Q: The target is a LuxR family transcriptional regulator from Actinomycetes.

Target sequence: MLSHSLVSLADELLADARAAHTGRSAKTLHGGRDHALRQTLLAFAAGKRTGKHESPGEATLQVLRGKVVLSTDDGVWEGTEGEYLVLPAQQHDLEAVEDAVVLLTTAVTTHSEA

Starting nanobody, numbered sequentially: EVQLLESGGGEVQPGGSLRLSCAASGFTDSNLGSSWYRQAPGKQREWVSVIFSTGRTYYAESVKGRFTISRDNAKNTLYLQMSSLRAEDTAVYYCAKIRRNYFMTKEGPDAYWGQGTLVTVKP

The two are predicted to dock like this:
């Protein structure tokens, strides 16, 4: 049985993100090659972004701290603390409008076959 | 009752510029995002740009670097400065007030729409 304080981890990850050259930090809470479920906590200093990415499977984004914008070539979503998004299948970019922490949950097949 | 009135459309040469305006009245919800959409003949309406209540702006990839959205809150007016216009920018342009959280080309959320202003980029 494995547990985390997301509040405490968010504080730690934001401090790490502010200190990091990239302005970002991450911690995988659950996942690995033998797991279909992946959960990663991501922290961003204000103004930082992931760059364009595609999710490897179905994914959700939950905002724990701050404010973020998720954009695609033809759409945009702005989310604040407590808000939630089912990620689009297309390429997307995530930007921190202010110092932010998000929980990314992804469901993938264990052999990458869809 | 709410109204949105676009103006500033017209004919322009390729590489030219136009500034669209949208006068808004009757809105009481300050959390609505102010946005531009466009619809070319035979195509679905597509999102162009948004300005959120915070002042942050976002653009569809097809217009990024060429179009600038802005607003004048004292006049309740939304603007779209268009430059480096191309033939593919020919469309009816609509302003809209939309819940600030979501903007997409294929499925419009519940929104208030203007009647549109035509922009034609000629050869």
């Amino acid at each position: 049985m494995l547990s985390h304080s997301l509040v405490s981890l968010a504080d730690e990850l934001l401090a790490d993100a502010r200190a990091a050259h990239t302005g970002r930090s991450a911690k995988t809470l659950h996942g690995g090659r033998d797991h279909a479920l992946r959960q990663t906590l991501l922290a961003f200093a204000a103004g930082k972004r992931t760059g364009k990415h595609e999710s490897p499977g179905e994914a959700t984004l939950q905002v724990l701290r701050g404010k973020v914008v998720l954009s695609t070539d033809d759409g945009v979503w702005e989310g604040t603390e407590g808000e939630y998004l089912v990620l689009p299948a297309q390429q997307h970019d995530l930007e921190a409008v202010e110092d932010a922490v998000v929980l990314l949950t992804t469901a993938v097949t264990t052999h990458s076959e869809a | 009752e709410v109204q949105l009135l676009e103006s500033g459309g017209g004919e322009v040469q390729p590489g030219g510029s136009l500034r669209l305006s949208c006068a808004a009245s009757g809105f009481t919800d300050s959390n609505l995002g102010s946005s531009w959409y466009r619809q070319a003949p035979g195509k679905q309406r597509e999102w162009v740009s948004v300005i959120f209540s915070t002042g942050r702006t976002y653009y569809a990839e097809s217009v990024k670097g060429r179009f600038t959205i802005s607003r004048d809150n004292a006049k309740n007016t939304l603007y779209l400065q268009m430059s480096s216009l191309r033939a593919e920018d020919t469309a009816v342009y609509y302003c809209a007030k939309i819940r600030r959280n979501y903007f997409m080309t294929k499925e419009g959320p519940d929104a208030y729409w203007g009647q549109g202003t035509l922009v034609t980029v000629k050869p």

A: Every structure and every effect on binding described here comes from computation, not experiment.

Q: Will Y58S with R100K let the binder engage the target more strongly?

A: No, far less strongly, by prediction. In CDR2, Y58 rests against target V69 and V76, while R100 in CDR3 forms a salt bridge with target E78. Lysine keeps the charge but serine gives up the ring, so lost packing is the likelier cause, though the variant has no reliable pose to confirm it.

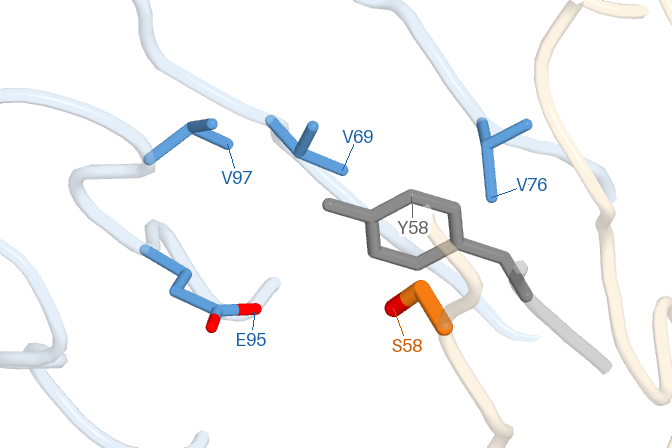
Y58S beside target V69, V76, E95 and V97, with the old side chain gray, the new one orange and the target's residues blue. These views use one predicted model apiece and draw its polar contacts as dashes; some don't hold up in repeat predictions, and the text doesn't count them.

Q: Does combining R56G, R100Y and F103R strengthen the starting design's hold?

A: No, predicted binding gets weaker. R56 in CDR2 pairs with target E95 and touches target V97, and F103 in CDR3 lies against target V76. The new contacts are uncertain, but removing two salt-bridging arginines and putting a charge beside a valine could each cost something.

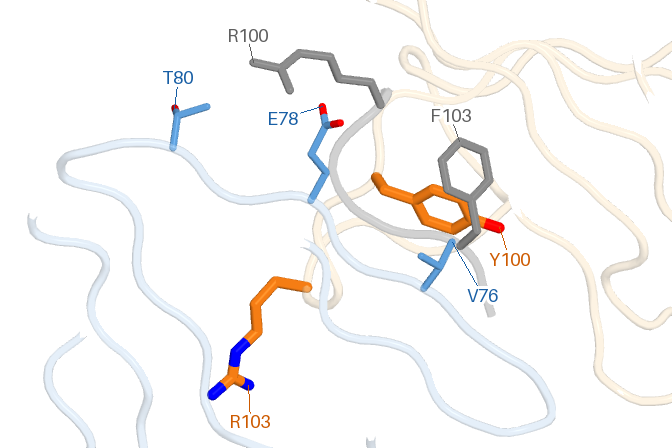
R100Y and F103R laid onto the earlier pose, near target V76, E78 and T80.

Q: After Y58F and F103I, does the binder bind more or less avidly?

A: Less avidly, the prediction suggests. Both original rings meet target V76. The replacements are hydrophobic, yet no dependable pose emerges, so the tyrosine's hydroxyl, the shape of F103 or both may matter.

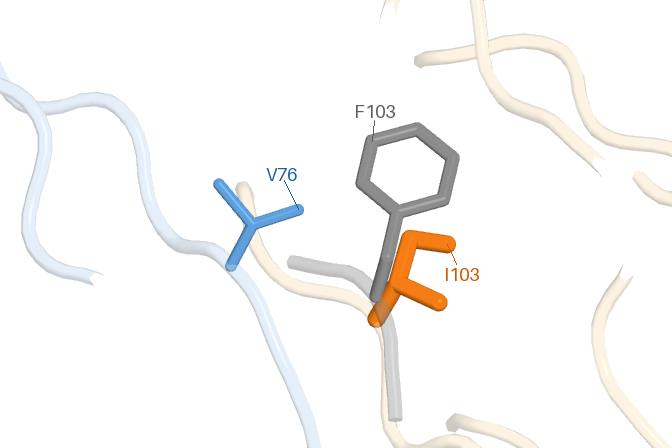
F103I beside target V76.

Q: Will Y58D alone make the binder engage more strongly?

A: No, it is expected to engage far less strongly. A short, charged side chain replaces the ring covering target V69 and V76. Where it would settle is unclear, but aspartate is costly to strip of water and probably suits this greasy patch poorly.

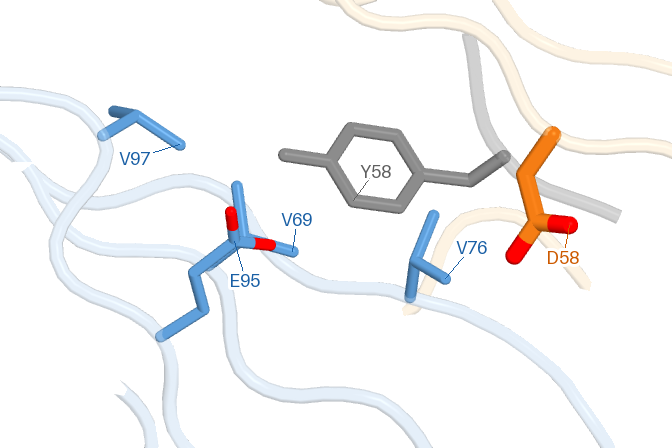
Y58D near target V69, V76, E95 and V97.

Q: Does F52R tighten the hold?

A: No, computed binding weakens. F52 in CDR2 lies across target V76 and E78. Arginine could in principle pair with that glutamate, but no trustworthy pose shows it doing so, and the ring's packing seems to be worth more.

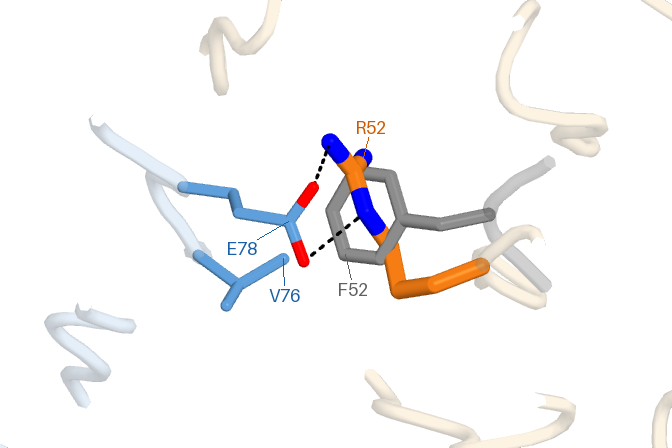
F52R beside target V76 and E78.

Q: With F52Y, R100Y and N101L, is binding more or less avid?

A: Far less avid, as modelled. The ring against target V76 and E78 gains a hydroxyl, position 100 loses its charge, and leucine cannot replace the hydrogen bond from N101 in CDR3 to target E83. Depriving the target's acids of partners is a plausible cause, although the new arrangement is unresolved.

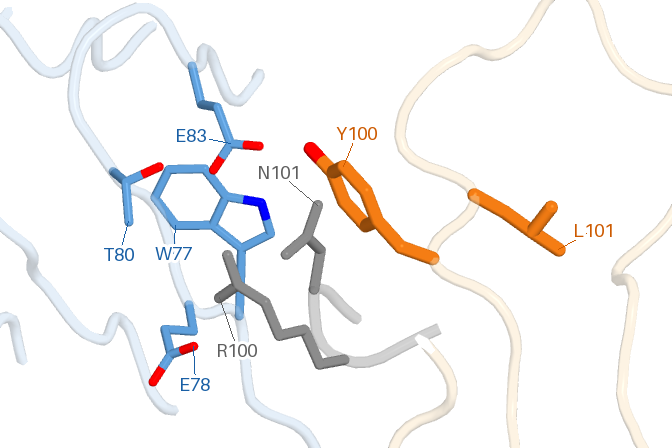
R100Y and N101L laid onto the earlier pose, near target W77, E78, T80 and E83.

Q: Will Y58R, R100G and Y102S give stronger engagement?

A: No, predicted engagement is weaker. Y102 in CDR3 only grazes target V76 and W77, so losing the Y58 ring and the R100 salt bridge may matter more. The variant cannot be placed reliably, and the three effects cannot be separated.

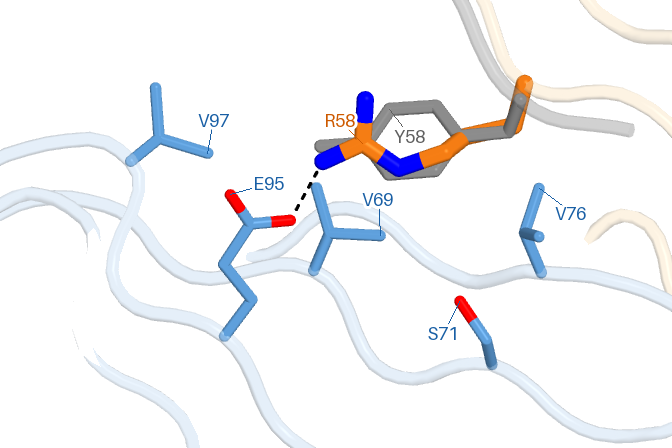
Y58R near target V69, S71, V76, E95 and V97.

Q: Do T54L, R100G and T105A strengthen binding?

A: No, modelled binding gets weaker. T54 in CDR2 brushes target K67 and E78, and T105 in CDR3 leans on target D74. Glycine at 100 removes the bridge to target E78 and may loosen the loop, but with no clear pose, any of the three could contribute.

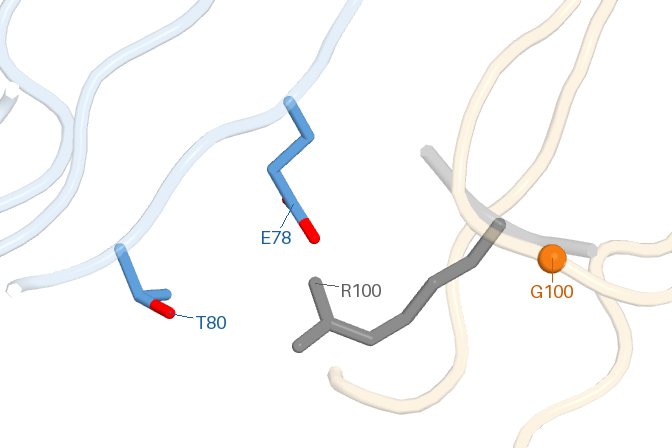
R100G laid onto the earlier pose, near target E78 and T80.

Q: After Y58W and Y102L, does the binder hold on more or less avidly?

A: Less avidly, by prediction, and with no settled pose. Tryptophan remains aromatic but may fit less well over target V69 and V76. Changing the light touch of Y102 on target V76 and W77 could also play a part.

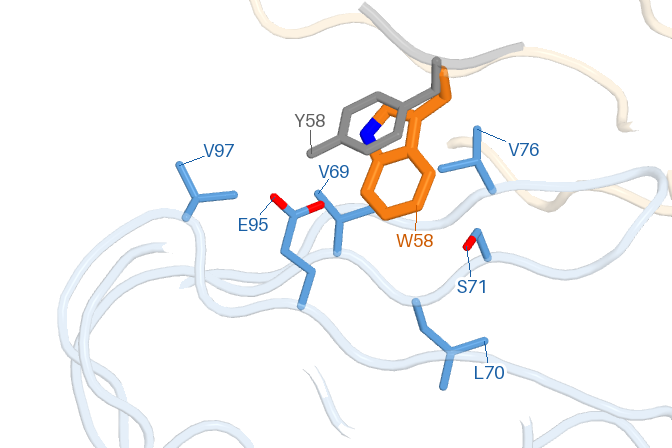
Y58W laid onto the earlier pose, near target V69, S71, V76 and E95.

Q: Will M104E let the binder engage more strongly?

A: No, less strongly in the computation. M104 in CDR3 just reaches target D74 and G75. The glutamate's placement is uncertain, but it plausibly meets repulsion from that aspartate.

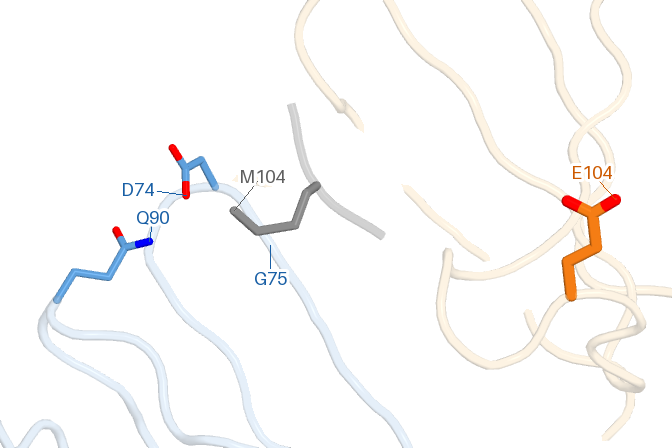
M104E laid onto the earlier pose, near target D74, G75 and Q90.

Q: Does Y58P strengthen the grip?

A: No, predicted binding gets much weaker. Proline cannot span target V69 and V76 as tyrosine does, and it may distort the binder's backbone. No convincing pose is available to tell these effects apart.

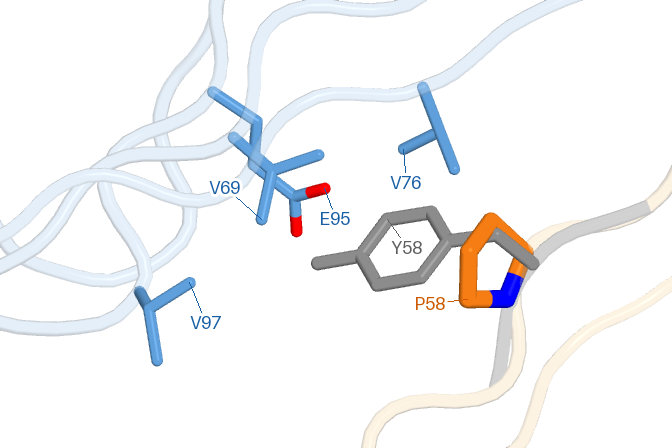
Y58P laid onto the earlier pose, near target V69, V76, E95 and V97.

Q: Is binding more or less avid after Y58V and N101Y?

A: Much less avid, the prediction says. Valine has little reach toward target V69 and V76, and a bulky ring replaces the amide bonded to target E83. Either could disturb the fit, and the resulting contacts are unknown.

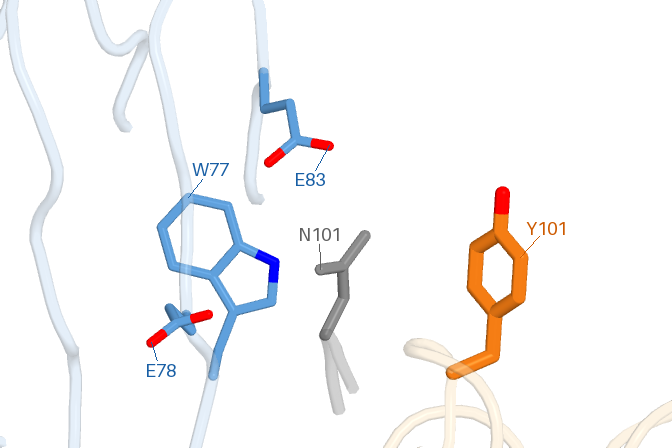
N101Y laid onto the earlier pose, near target W77, E78 and E83.

Q: Will Y58E with Y102S make engagement stronger?

A: No, it is computed to be weaker. Two rings near target V76 disappear, and a charge again replaces the one covering the valines. That mismatch is a likely reason, though the pose is doubtful.

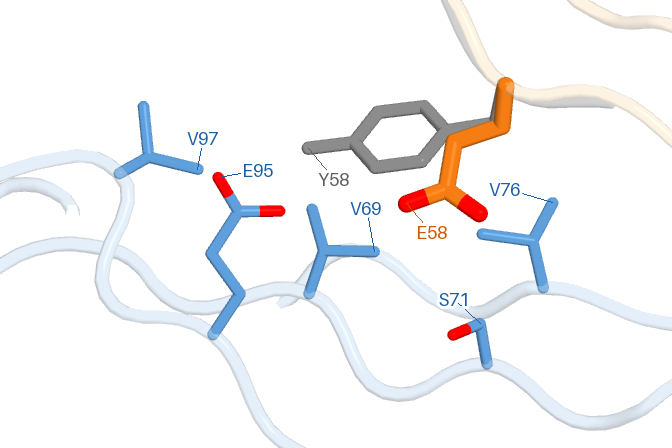
Y58E laid onto the earlier pose, near target V69, S71, V76 and E95.

Q: Do R56K, Y58L and F103P strengthen the hold?

A: No, predicted binding gets far weaker. Lysine keeps the charge that pairs with target E95, but the rings at 58 and 103 that meet target V76 are gone, and proline may bend CDR3. Lost packing is a plausible cause, though the new contacts cannot be established. The starting design is still the running best.

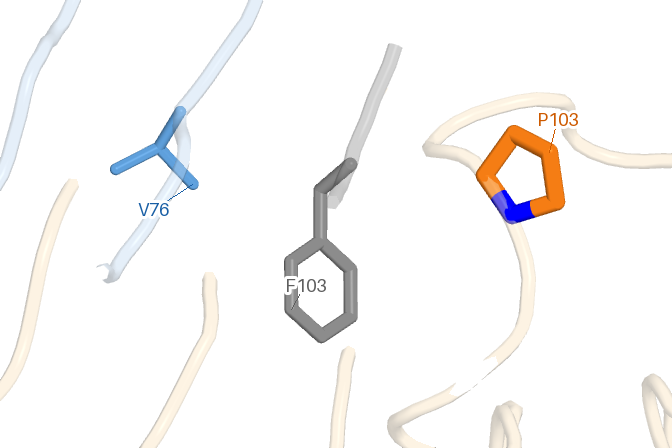
F103P laid onto the earlier pose, beside target V76.

Q: After S53N, T54D and E107R, is binding more or less avid?

A: More avid, by prediction, and this variant becomes the running best. Positions 53 in CDR2 and 107 in CDR3 make no lasting target contact before or after. D54 sits near the like charge of target E78, which looks unfavorable. However, the binder's R56 switches its salt bridge from target E95 to E78, also approaching the positive target K67. This rearrangement may help, but no single mutation can take the credit.

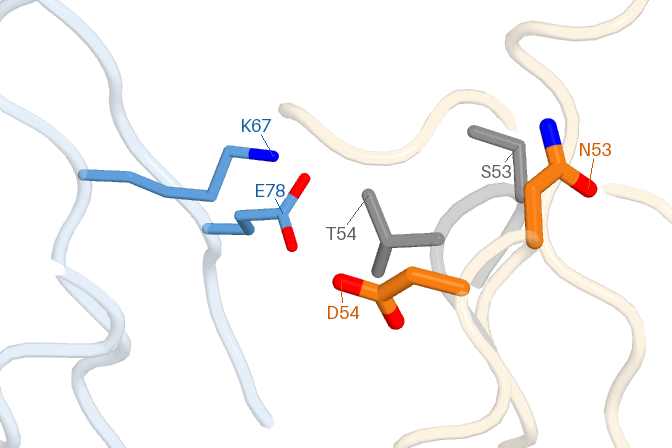
T54D and S53N, shown with target K67 and E78.

Q: Will adding G33L to that variant let it engage more strongly?

A: Yes, more strongly as modelled, so G33L is carried forward. This CDR1 position has no stable target contact as either residue, but the binder's M104 gains a backbone-to-backbone hydrogen bond with target V76. Leucine may act indirectly by supporting CDR3.

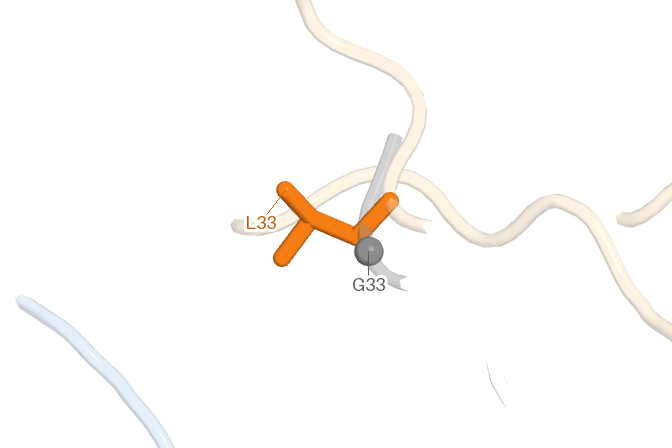
G33L, with no target residue close enough to be drawn.

Q: Does adding L32Y and G108N strengthen the binder's hold?

A: Yes, it strengthens predicted binding, and both join the running best. Neither position 32 in CDR1 nor 108 in CDR3 steadily touches the target, before or after. The binder's F52 gains packing against target V76, a contact also present at the start, so the contacts explain little here.

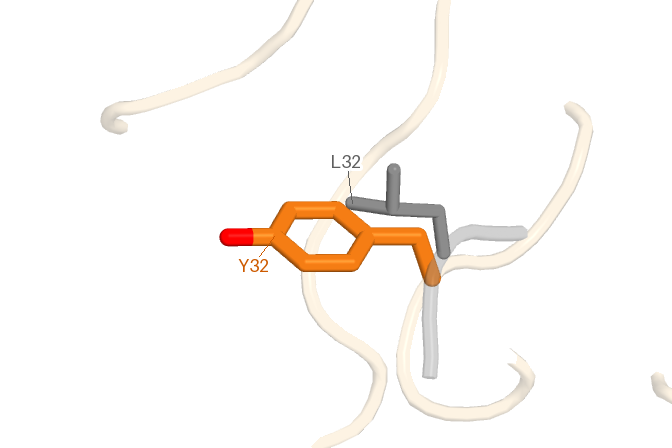
L32Y, with no target residue near enough to be shown.

Q: After F52E, R56H and F103R, does that design bind more or less avidly?

A: Far less avidly, as computed. In the running best, F52 covers target V76 and E78, R56 bridges to target E78, and F103 nestles against target G75, V76, W77 and P88. The variant has no credible pose, probably because two packing rings become charges and histidine is a poor salt-bridge partner.

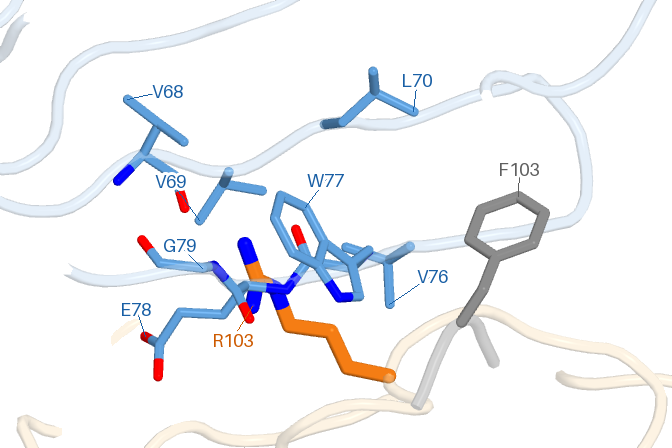
F103R laid onto the earlier pose, near target V69, V76, W77 and E78.

Q: Will F52W, R100G and F103E let the binder engage more strongly?

A: No, far less strongly, by prediction. R100 pairs with both target E78 and E83 in the running best, and glycine can do neither. Glutamate at 103 likely forfeits the ring's packing, while tryptophan at 52 may crowd target V76. Without a firm pose, their shares remain unclear.

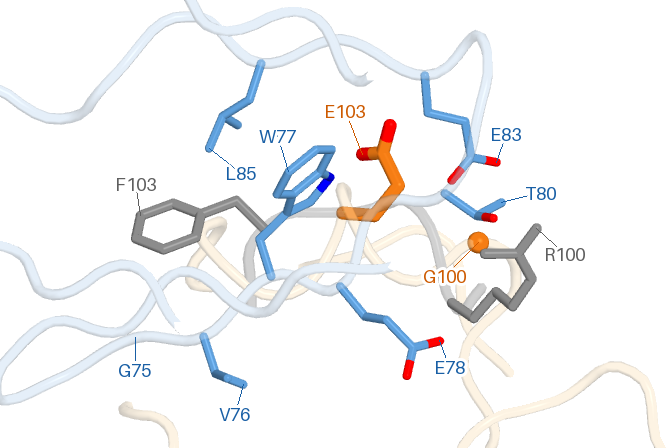
F103E and R100G laid onto the earlier pose, near target V76, W77, E78 and E83.

Q: Which design is best overall?

A: The one carrying L32Y, G33L, S53N, T54D, E107R and G108N. It is predicted to bind far better than the start, with moderate confidence in its interface.

Its sequence: EVQLLESGGGEVQPGGSLRLSCAASGFTDSNYLSSWYRQAPGKQREWVSVIFNDGRTYYAESVKGRFTISRDNAKNTLYLQMSSLRAEDTAVYYCAKIRRNYFMTKRNPDAYWGQGTLVTVKP

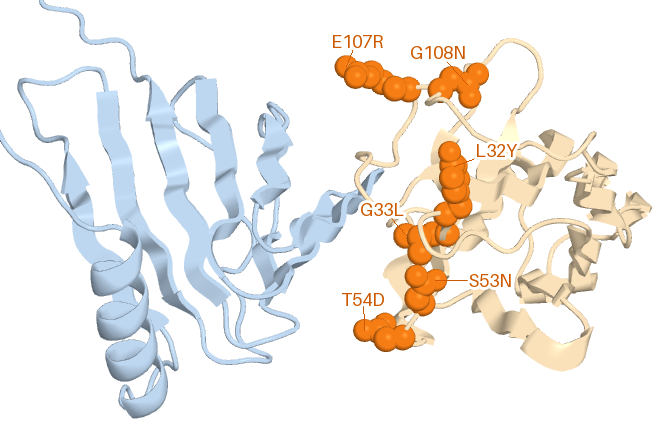
The whole final complex, with the target pale blue, the binder pale orange and the side chains that differ from the start as orange spheres.

Q: What does this target want from a binder?

A: The predictions favor aromatic packing around target V76, supplied by the binder's framework W47 along with F52, Y58 and F103. Tyrosine suits position 58, where it also hydrogen-bonds to target E95 in the best design. They favor arginines at 56 and 100, both pairing with target E78 and the latter also with target E83. Hydrogen bonds involving backbone complete the interface, linking binder E61, N101, M104 and T105 to target D73, W77, V76 and D74, respectively.

The predictions disfavor aspartate or proline at 58, arginine at 52 and glutamate at 104. Replacing R56, R100, N101 or F103 also looks unfavorable, though that evidence comes only from combined mutations. The predicted gains come from keeping these central residues and changing the loop positions around them.